Nanobody design against UPF0310 protein SAMN04488554_3672

The target is the Actinomycetota UPF0310 protein SAMN04488554_3672, or possibly one domain of it: MTYWVNTVCLDHARVGVREGIVQADHGKPDRLRRLARGDGIVLYSPRTSMRSGTPVQEFTALGHVTDEECYQVQLTATFHPWRRHVNWYRVDPAPVAGLRDRLSFVPEGRSWGMPFRRGLLTIPAADFATIARAMNSSPAMGWAARCRPNELEPRRSSGRRRTVRS

The starting nanobody, numbered sequentially along its chain, is: EVQLAESGGGLVEPGGSLRLSCAASGRIFIIFEMGWGRQAPGKQRELVATITSDGSTEYVDSVKGRFTISRDNAKNTVYLQMNSLKPEDTAVYYCNALYVDGDLRLKYSWGQGTQVTVSS

Predicted complex (target, then binder):
Amino acid sequence: MTYWVNTVCLDHARVGVREGIVQADHGKPDRLRRLARGDGIVLYSPRTSMRSGTPVQEFTALGHVTDEECYQVQLTATFHPWRRHVNWYRVDPAPVAGLRDRLSFVPEGRSWGMPFRRGLLTIPAADFATIARAMNSSPAMGWAARCRPNELEPRRSSGRRRTVRS
Amino acid sequence: EVQLAESGGGLVEPGGSLRLSCAASGRIFIIFEMGWGRQAPGKQRELVATITSDGSTEYVDSVKGRFTISRDNAKNTVYLQMNSLKPEDTAVYYCNALYVDGDLRLKYSWGQGTQVTVSS
């Protein structure tokens, strides 16, 4: 079992979780083909959107790859991205700032963001566990660690998500 | 609800050995990691040893060479073999697990603990 980090803006992370998928490299297949069924994957979101938006700098989704091969879809006449299927778990987001010094794949100092610029990379199992531990979800939504429980009510009546991507 | 049940604690003389066990039960989709922490009187809880689902292990420096963590995946059980015990190993030992429950919720949970006392 191999563990992966995929860098994606928060808006695209939310789409990926909703659709049960992961994309990389603007829809290219080559690195997605390296994912094996059962591999762990975590999404890192540096900002809310690709070209504009506000800083996020959080790990925003965590799951495992469920298929053997990548597949291609036609989203528009000119955009035919390749995808993998992922079973995304119910998690809380975790800021990278509190984790940087405990992640062996993240360099010290001002260059800490360089690994994430690769888009899709393998990480040690211990680093994946450190990230996953920080993303653990509780029934109380981790209220002590959150500043804004904004989605706590309206969606409870219909069984929806209300954490990292709500 | 997932429960962690520790056993195997007790009183032992310096230089002695104990083996701790912890079983995870309930609706579990996958376990990523199991481990042991300890809390000595008047001190904060510290991680002692961890083992991932692929068998990778880590230990705190003070127990390396003396403690061995192992797992039985079929039983969702983790073991801590503690050899060459010292008085400073006296603590309550807690099992922990990083897992996904039957509702696909990622959780990090601790057991209730088992007392280990090393004294002459």

All structures and outcomes here come from computation, and none from measurement.

Trial 1. What do E58K in the binder's CDR2 and L104K in its CDR3 do?

Result: The pair is predicted to strengthen binding and becomes the incumbent. Lys104 keeps leucine's backbone hydrogen bond to target Arg90, and also packs against and hydrogen-bonds to target Asn87. A long, polar side chain may suit this spot, although the edits are not tested separately. Lys58, like the glutamate before it, only grazes the target.

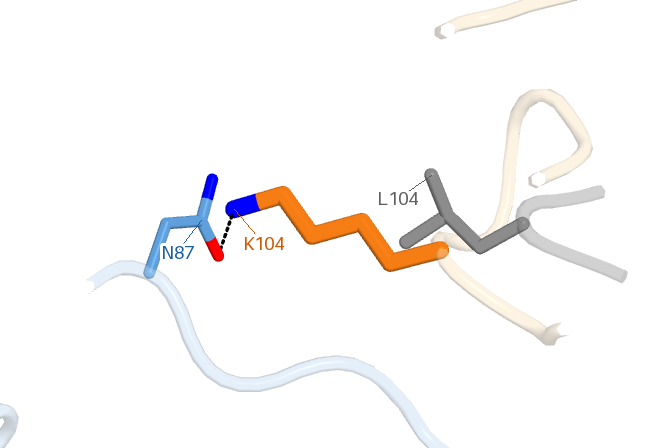
L104K beside target Asn87, with the old side chain gray, the new one orange and the target blue. These views use one predicted model apiece and draw its polar contacts as dashes; the description keeps to bonds found in a majority of the models.

Trial 2. How does the incumbent respond to Y59N in CDR2 and L98M in CDR3?

Result: These edits are expected to hurt and are dropped. Leu98 rests against target Ala129, Ala132 and Arg133, whereas Met98 retains only Arg133. The binder shifts, gaining contact with target Trp143 but losing Leu106's backbone hydrogen bonds. Branched leucine may fit this helix better than flexible methionine. Neither residue at binder position 59 makes steady contact.

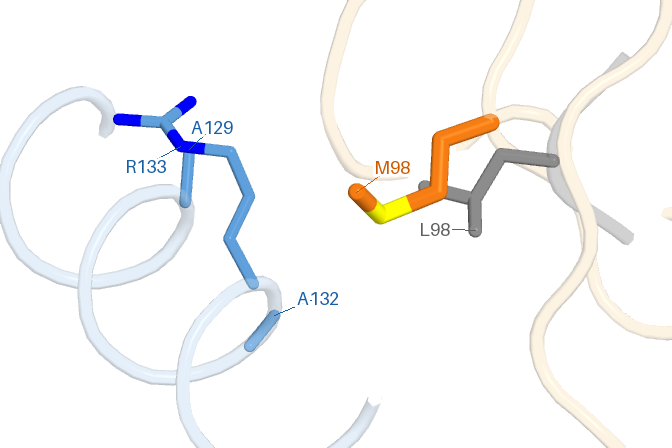
L98M near target Ala129, Ala132 and Arg133.

Trial 3. What follows from L98W and Y108E, both in CDR3?

Result: Affinity is expected to fall sharply, so the incumbent stays. No reliable bound arrangement emerges, leaving the cause uncertain. Tryptophan may be too bulky for Leu98's place on the helix, and glutamate gives up the ring that Tyr108 lays against target Arg133 and Asn136.

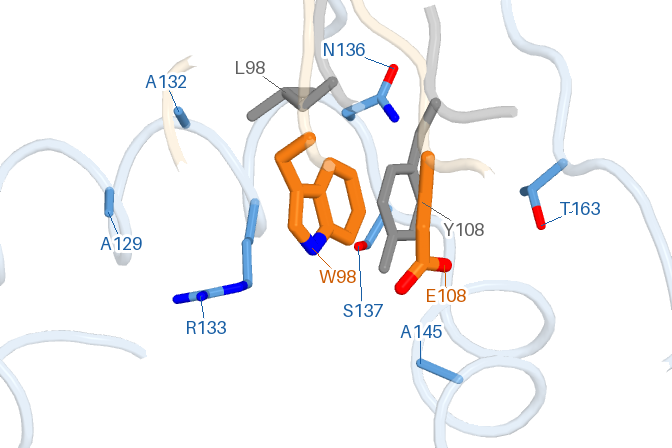
L98W and Y108E with target Ala129, Ala132, Arg133 and Asn136.

Trial 4. How do the CDR3 edits L106V and Y108R fare?

Result: The variant is predicted to bind more weakly and is set aside. Leu106 nestles among target Leu62, Val91, Ala132, Met135 and Asn136. In a shifted pose, the shorter valine reaches only Val91 and Asn136 and loses the backbone hydrogen bonds. Arg108 replaces ring packing with a positive charge near target Arg133, so both poorer filling and repulsion could contribute.

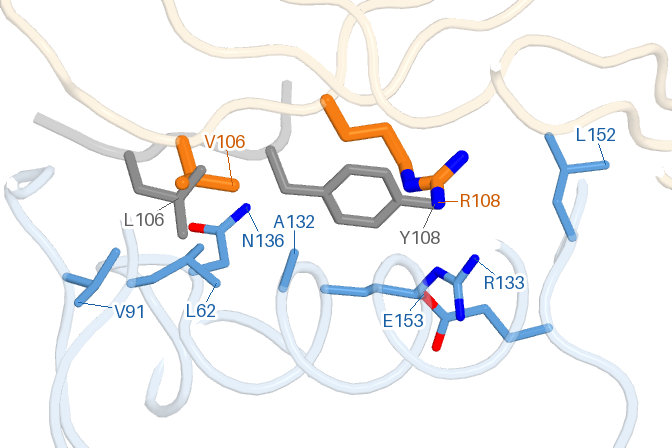
L106V and Y108R among target Leu62, Val91, Ala132, Arg133 and Asn136.

Trial 5. What happens with V100P and R105K in CDR3?

Result: Predicted binding is essentially unchanged, and the incumbent stays. Pro100 keeps valine's contact with target Tyr89 and adds Val91 and Asn136. Lys105 still lies against target Arg90 and forms a salt bridge with Asp92, but lacks arginine's hydrogen bond to Ser137. The binder sits differently, and gains and losses may cancel.

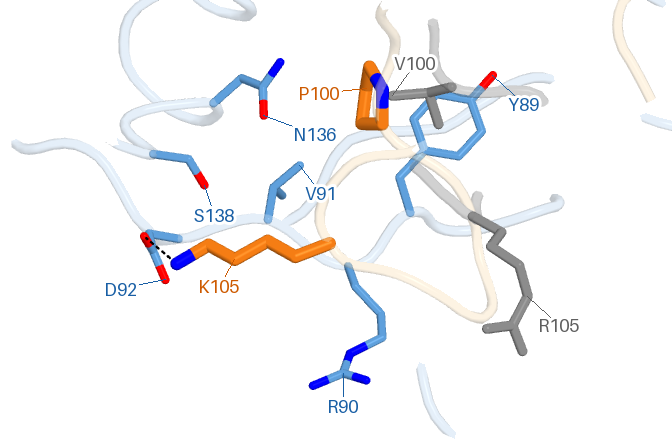
V100P and R105K near target Tyr89, Arg90 and Asp92, with the old binder laid onto the new pose.

Trial 6. What is the effect of the neighbouring CDR3 edits K107I and Y108K?

Result: They are predicted to diminish binding greatly and are discarded. The model cannot place this variant with confidence, so any explanation is tentative. Lys107 only brushes the target, which casts more suspicion on swapping Tyr108's ring for a positive charge beside target Arg133.

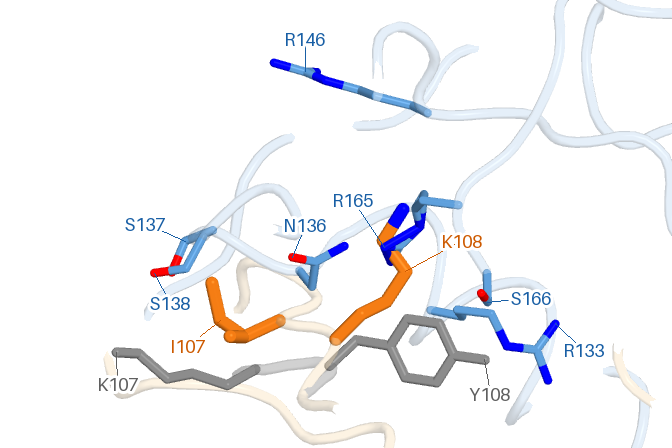
K107I and Y108K near target Arg133, Asn136 and Ser138, with the variant laid onto the earlier pose.

Trial 7. What comes of F32I in CDR1 with K107R in CDR3?

Result: This pair is predicted to boost binding greatly and is carried forward in the new incumbent. Phe32 touches target Leu62, Tyr89 and Phe128, while Ile32 keeps only Phe128. Arg107, like the lysine, makes little contact. These contacts do not explain the gain, though a smaller hydrophobic side chain at position 32 may let the binder settle into its shifted pose.

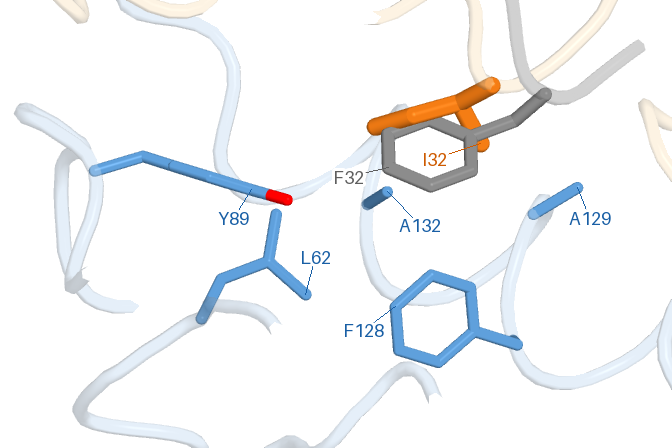
F32I near target Leu62, Tyr89 and Phe128.

Trial 8. How do S56M in CDR2 and K104A in CDR3 compare with the incumbent?

Result: They are expected to reduce affinity and are not kept. Met56 packs against target Ala125 and Ala126, where serine only skims Ala125. Ala104 preserves the backbone bond to target Arg90 but loses Asn87. That loss may outweigh the added packing, or the larger residue at position 56 may itself push the binder aside.

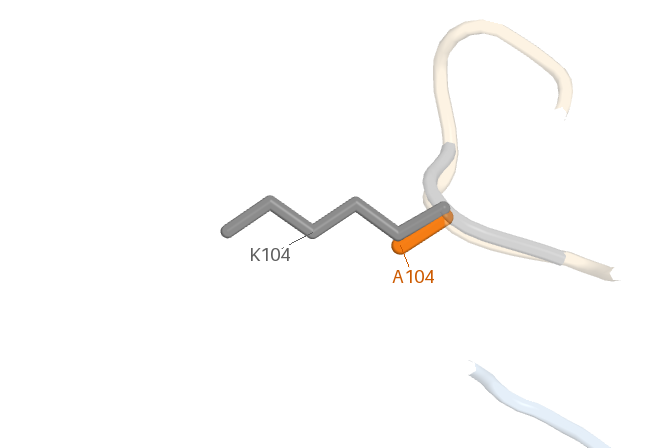
K104A, with the old binder laid onto the new pose and no target residue close enough to draw.

Trial 9. What do I30V in CDR1 and L106M in CDR3 bring?

Result: The variant is predicted to bind about as tightly as the incumbent, which remains. As the pose shifts, binder position 30 trades target His64 for Tyr89. Met106 loses target Leu62 and Met135 but keeps Val91, Ala132, Asn136 and the backbone bond to Arg90, adding Tyr89 and a backbone bond to Ser137. Methionine seems long and hydrophobic enough to stand in for leucine.

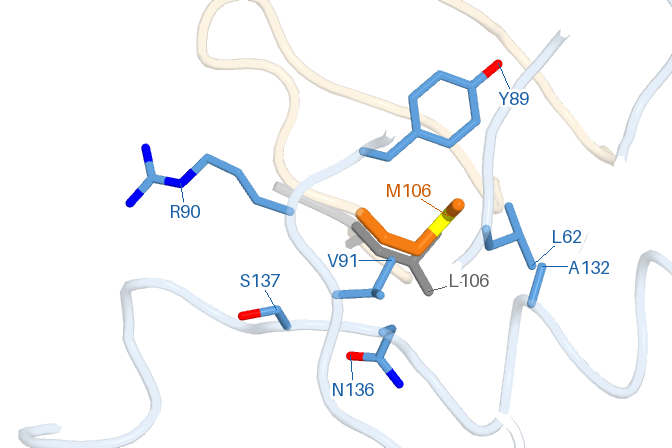
L106M among target Tyr89, Val91, Ala132 and Asn136, with the old binder laid onto the new pose.

Trial 10. How does CDR3 respond to V100S and K104G?

Result: The edits are predicted to weaken binding severely, leaving the incumbent in place. Ser100 keeps valine's contact with target Tyr89 and adds a hydrogen bond to it, but Gly104 loses Asn87. The binder shifts, and its Leu106 loses both the backbone bond to target Arg90 and contact with Met135. Glycine's flexibility may loosen the loop.

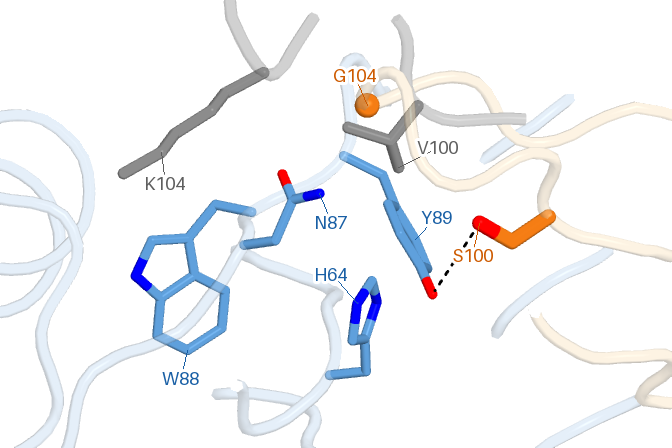
V100S and K104G near target Asn87 and Tyr89.

Trial 11. What happens when CDR3 takes L106P and R107K?

Result: Much weaker binding is predicted, and both edits are dropped. Pro106 touches only target Val91 and, having no amide hydrogen to donate, loses the backbone bond to Arg90. In the shifted pose, binder Leu98 also leaves target Ala132. Position 107 stays peripheral on returning to lysine, so proline is the likelier cause.

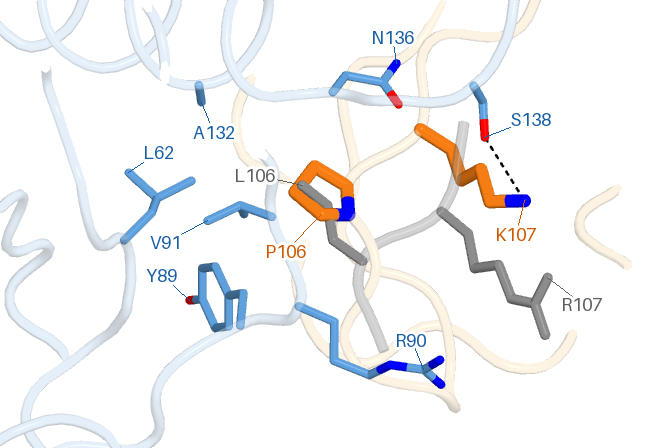
L106P and R107K near target Arg90, Val91, Ala132 and Asn136.

Trial 12. What do F29I in CDR1 and Y108W in CDR3 do?

Result: Together they are expected to hurt, and neither is kept. Phe29 lies against target His64 and Asn87, whereas Ile29 hardly reaches His64. Trp108 keeps tyrosine's packing on target Arg133 and Ala140 and touches Met141, but loses the hydrogen bond to Met141's backbone as the pose shifts. Either the phenyl ring or the tyrosine hydroxyl may be missed.

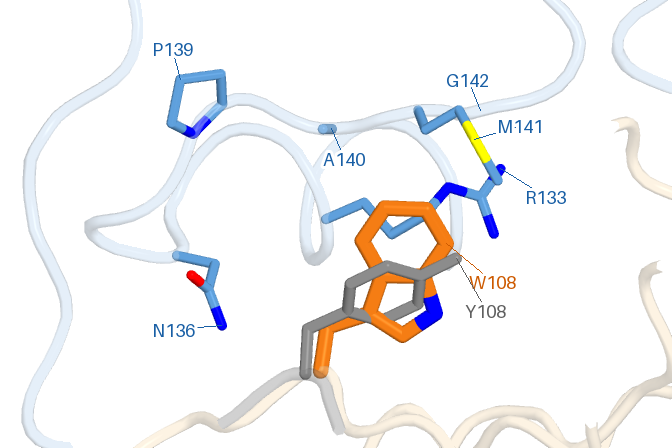
Y108W beside target Arg133, Ala140 and Met141.

Trial 13. How do F29V in CDR1 and L106N in CDR3 fare?

Result: They are expected to reduce affinity substantially, and the incumbent stays. Val29 only grazes target His64. Asn106 keeps the backbone bond to target Arg90 and gains hydrogen bonds to Ala132 and Asn136, but of leucine's packing partners only Val91 remains. Polar bonds seem a poor exchange in this largely hydrophobic pocket, though losing Phe29 may also count.

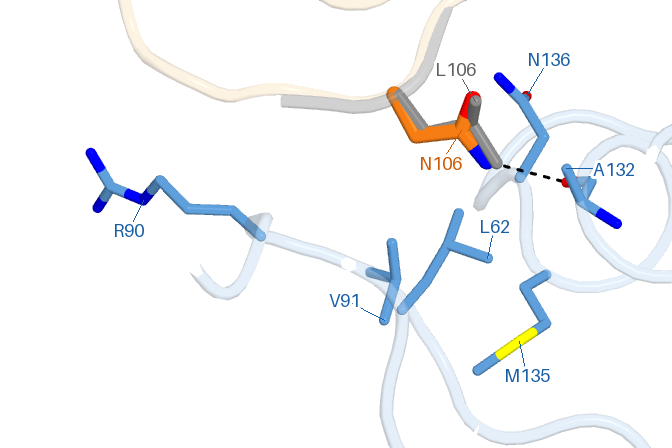
L106N among target Leu62, Val91, Ala132, Met135 and Asn136, with the old binder laid onto the new pose.

Trial 14. What follows from S56L and Y59E in CDR2?

Result: This pair is predicted to diminish binding and is set aside. Leu56 adds packing against target Ala125 and Ala126, while Glu59 loses tyrosine's faint contact with target Trp143. The binder shifts and gains contacts elsewhere, so the contacts do not readily explain the decline.

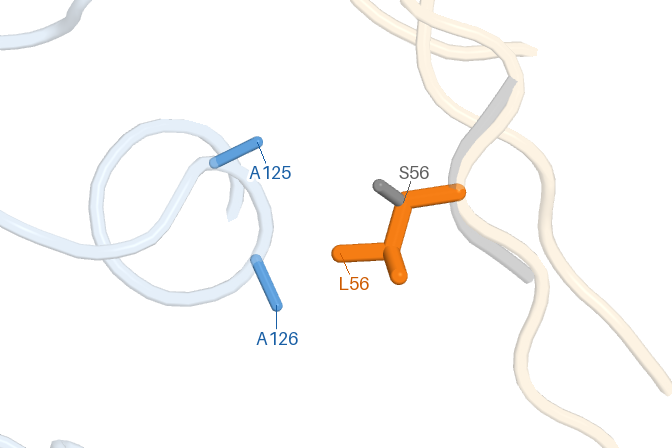
S56L beside target Ala125 and Ala126, with the old binder laid onto the new pose.

Trial 15. What is the effect of K104Y and L106G in CDR3?

Result: The variant is predicted to bind far more weakly and is discarded. Both positions keep their backbone bonds to target Arg90, but Tyr104 loses Asn87 and Gly106 loses all of leucine's packing. Backbone pairing alone appears insufficient.

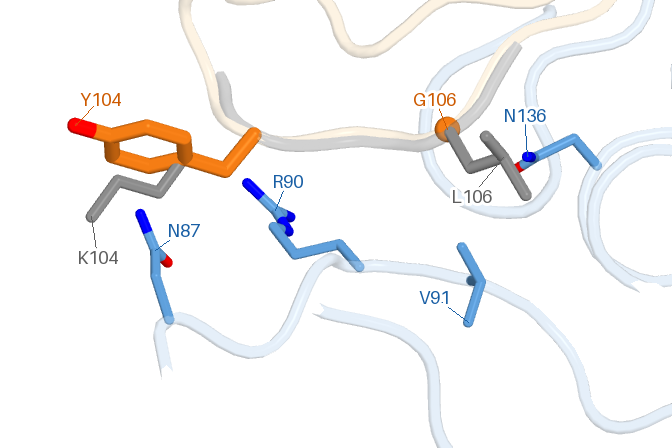
K104Y and L106G near target Asn87, Arg90 and Val91, with the old binder laid onto the new pose.

The best design comes from trial 7, carries E58K, L104K, F32I and K107R, and is predicted to bind far more tightly than the start: EVQLAESGGGLVEPGGSLRLSCAASGRIFIIIEMGWGRQAPGKQRELVATITSDGSTKYVDSVKGRFTISRDNAKNTVYLQMNSLKPEDTAVYYCNALYVDGDKRLRYSWGQGTQVTVSS

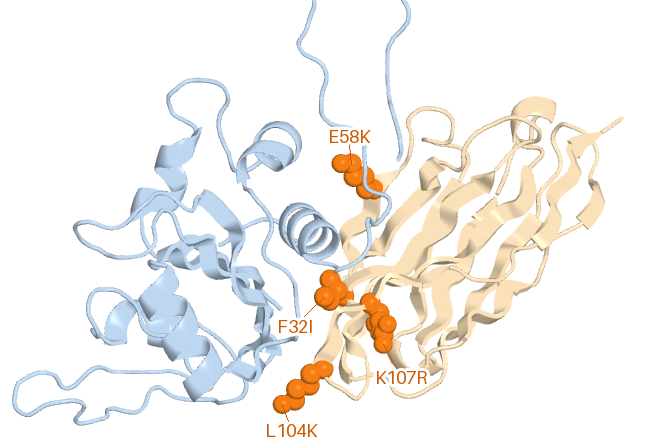
The final complex, with the target pale blue, the binder pale orange and side chains that differ from the start as orange spheres.

Because the edits come in pairs, what this target wants at any one position is an inference. The predictions favor a CDR3 that pairs its backbone with target Arg90 and places leucine, or perhaps methionine, at binder position 106 among target Val91, Ala132 and Asn136. They also favor binder Lys104 reaching target Asn87, Leu98 against the target helix, and Tyr108 packing on target Arg133 and hydrogen-bonding to Met141's backbone.

In CDR1, they favor Phe29 against target His64 and Ile32 against Phe128, the latter accompanied by Arg107 in CDR3. The final model also has a salt bridge from binder Glu33 to target Arg133, and binder Leu47, Thr50, Lys58 and Val60 around target Trp143.

The predictions disfavor short, polar or proline residues at binder position 106, charges at 108, larger side chains at 56 and 98, and giving up Phe29 or Lys104.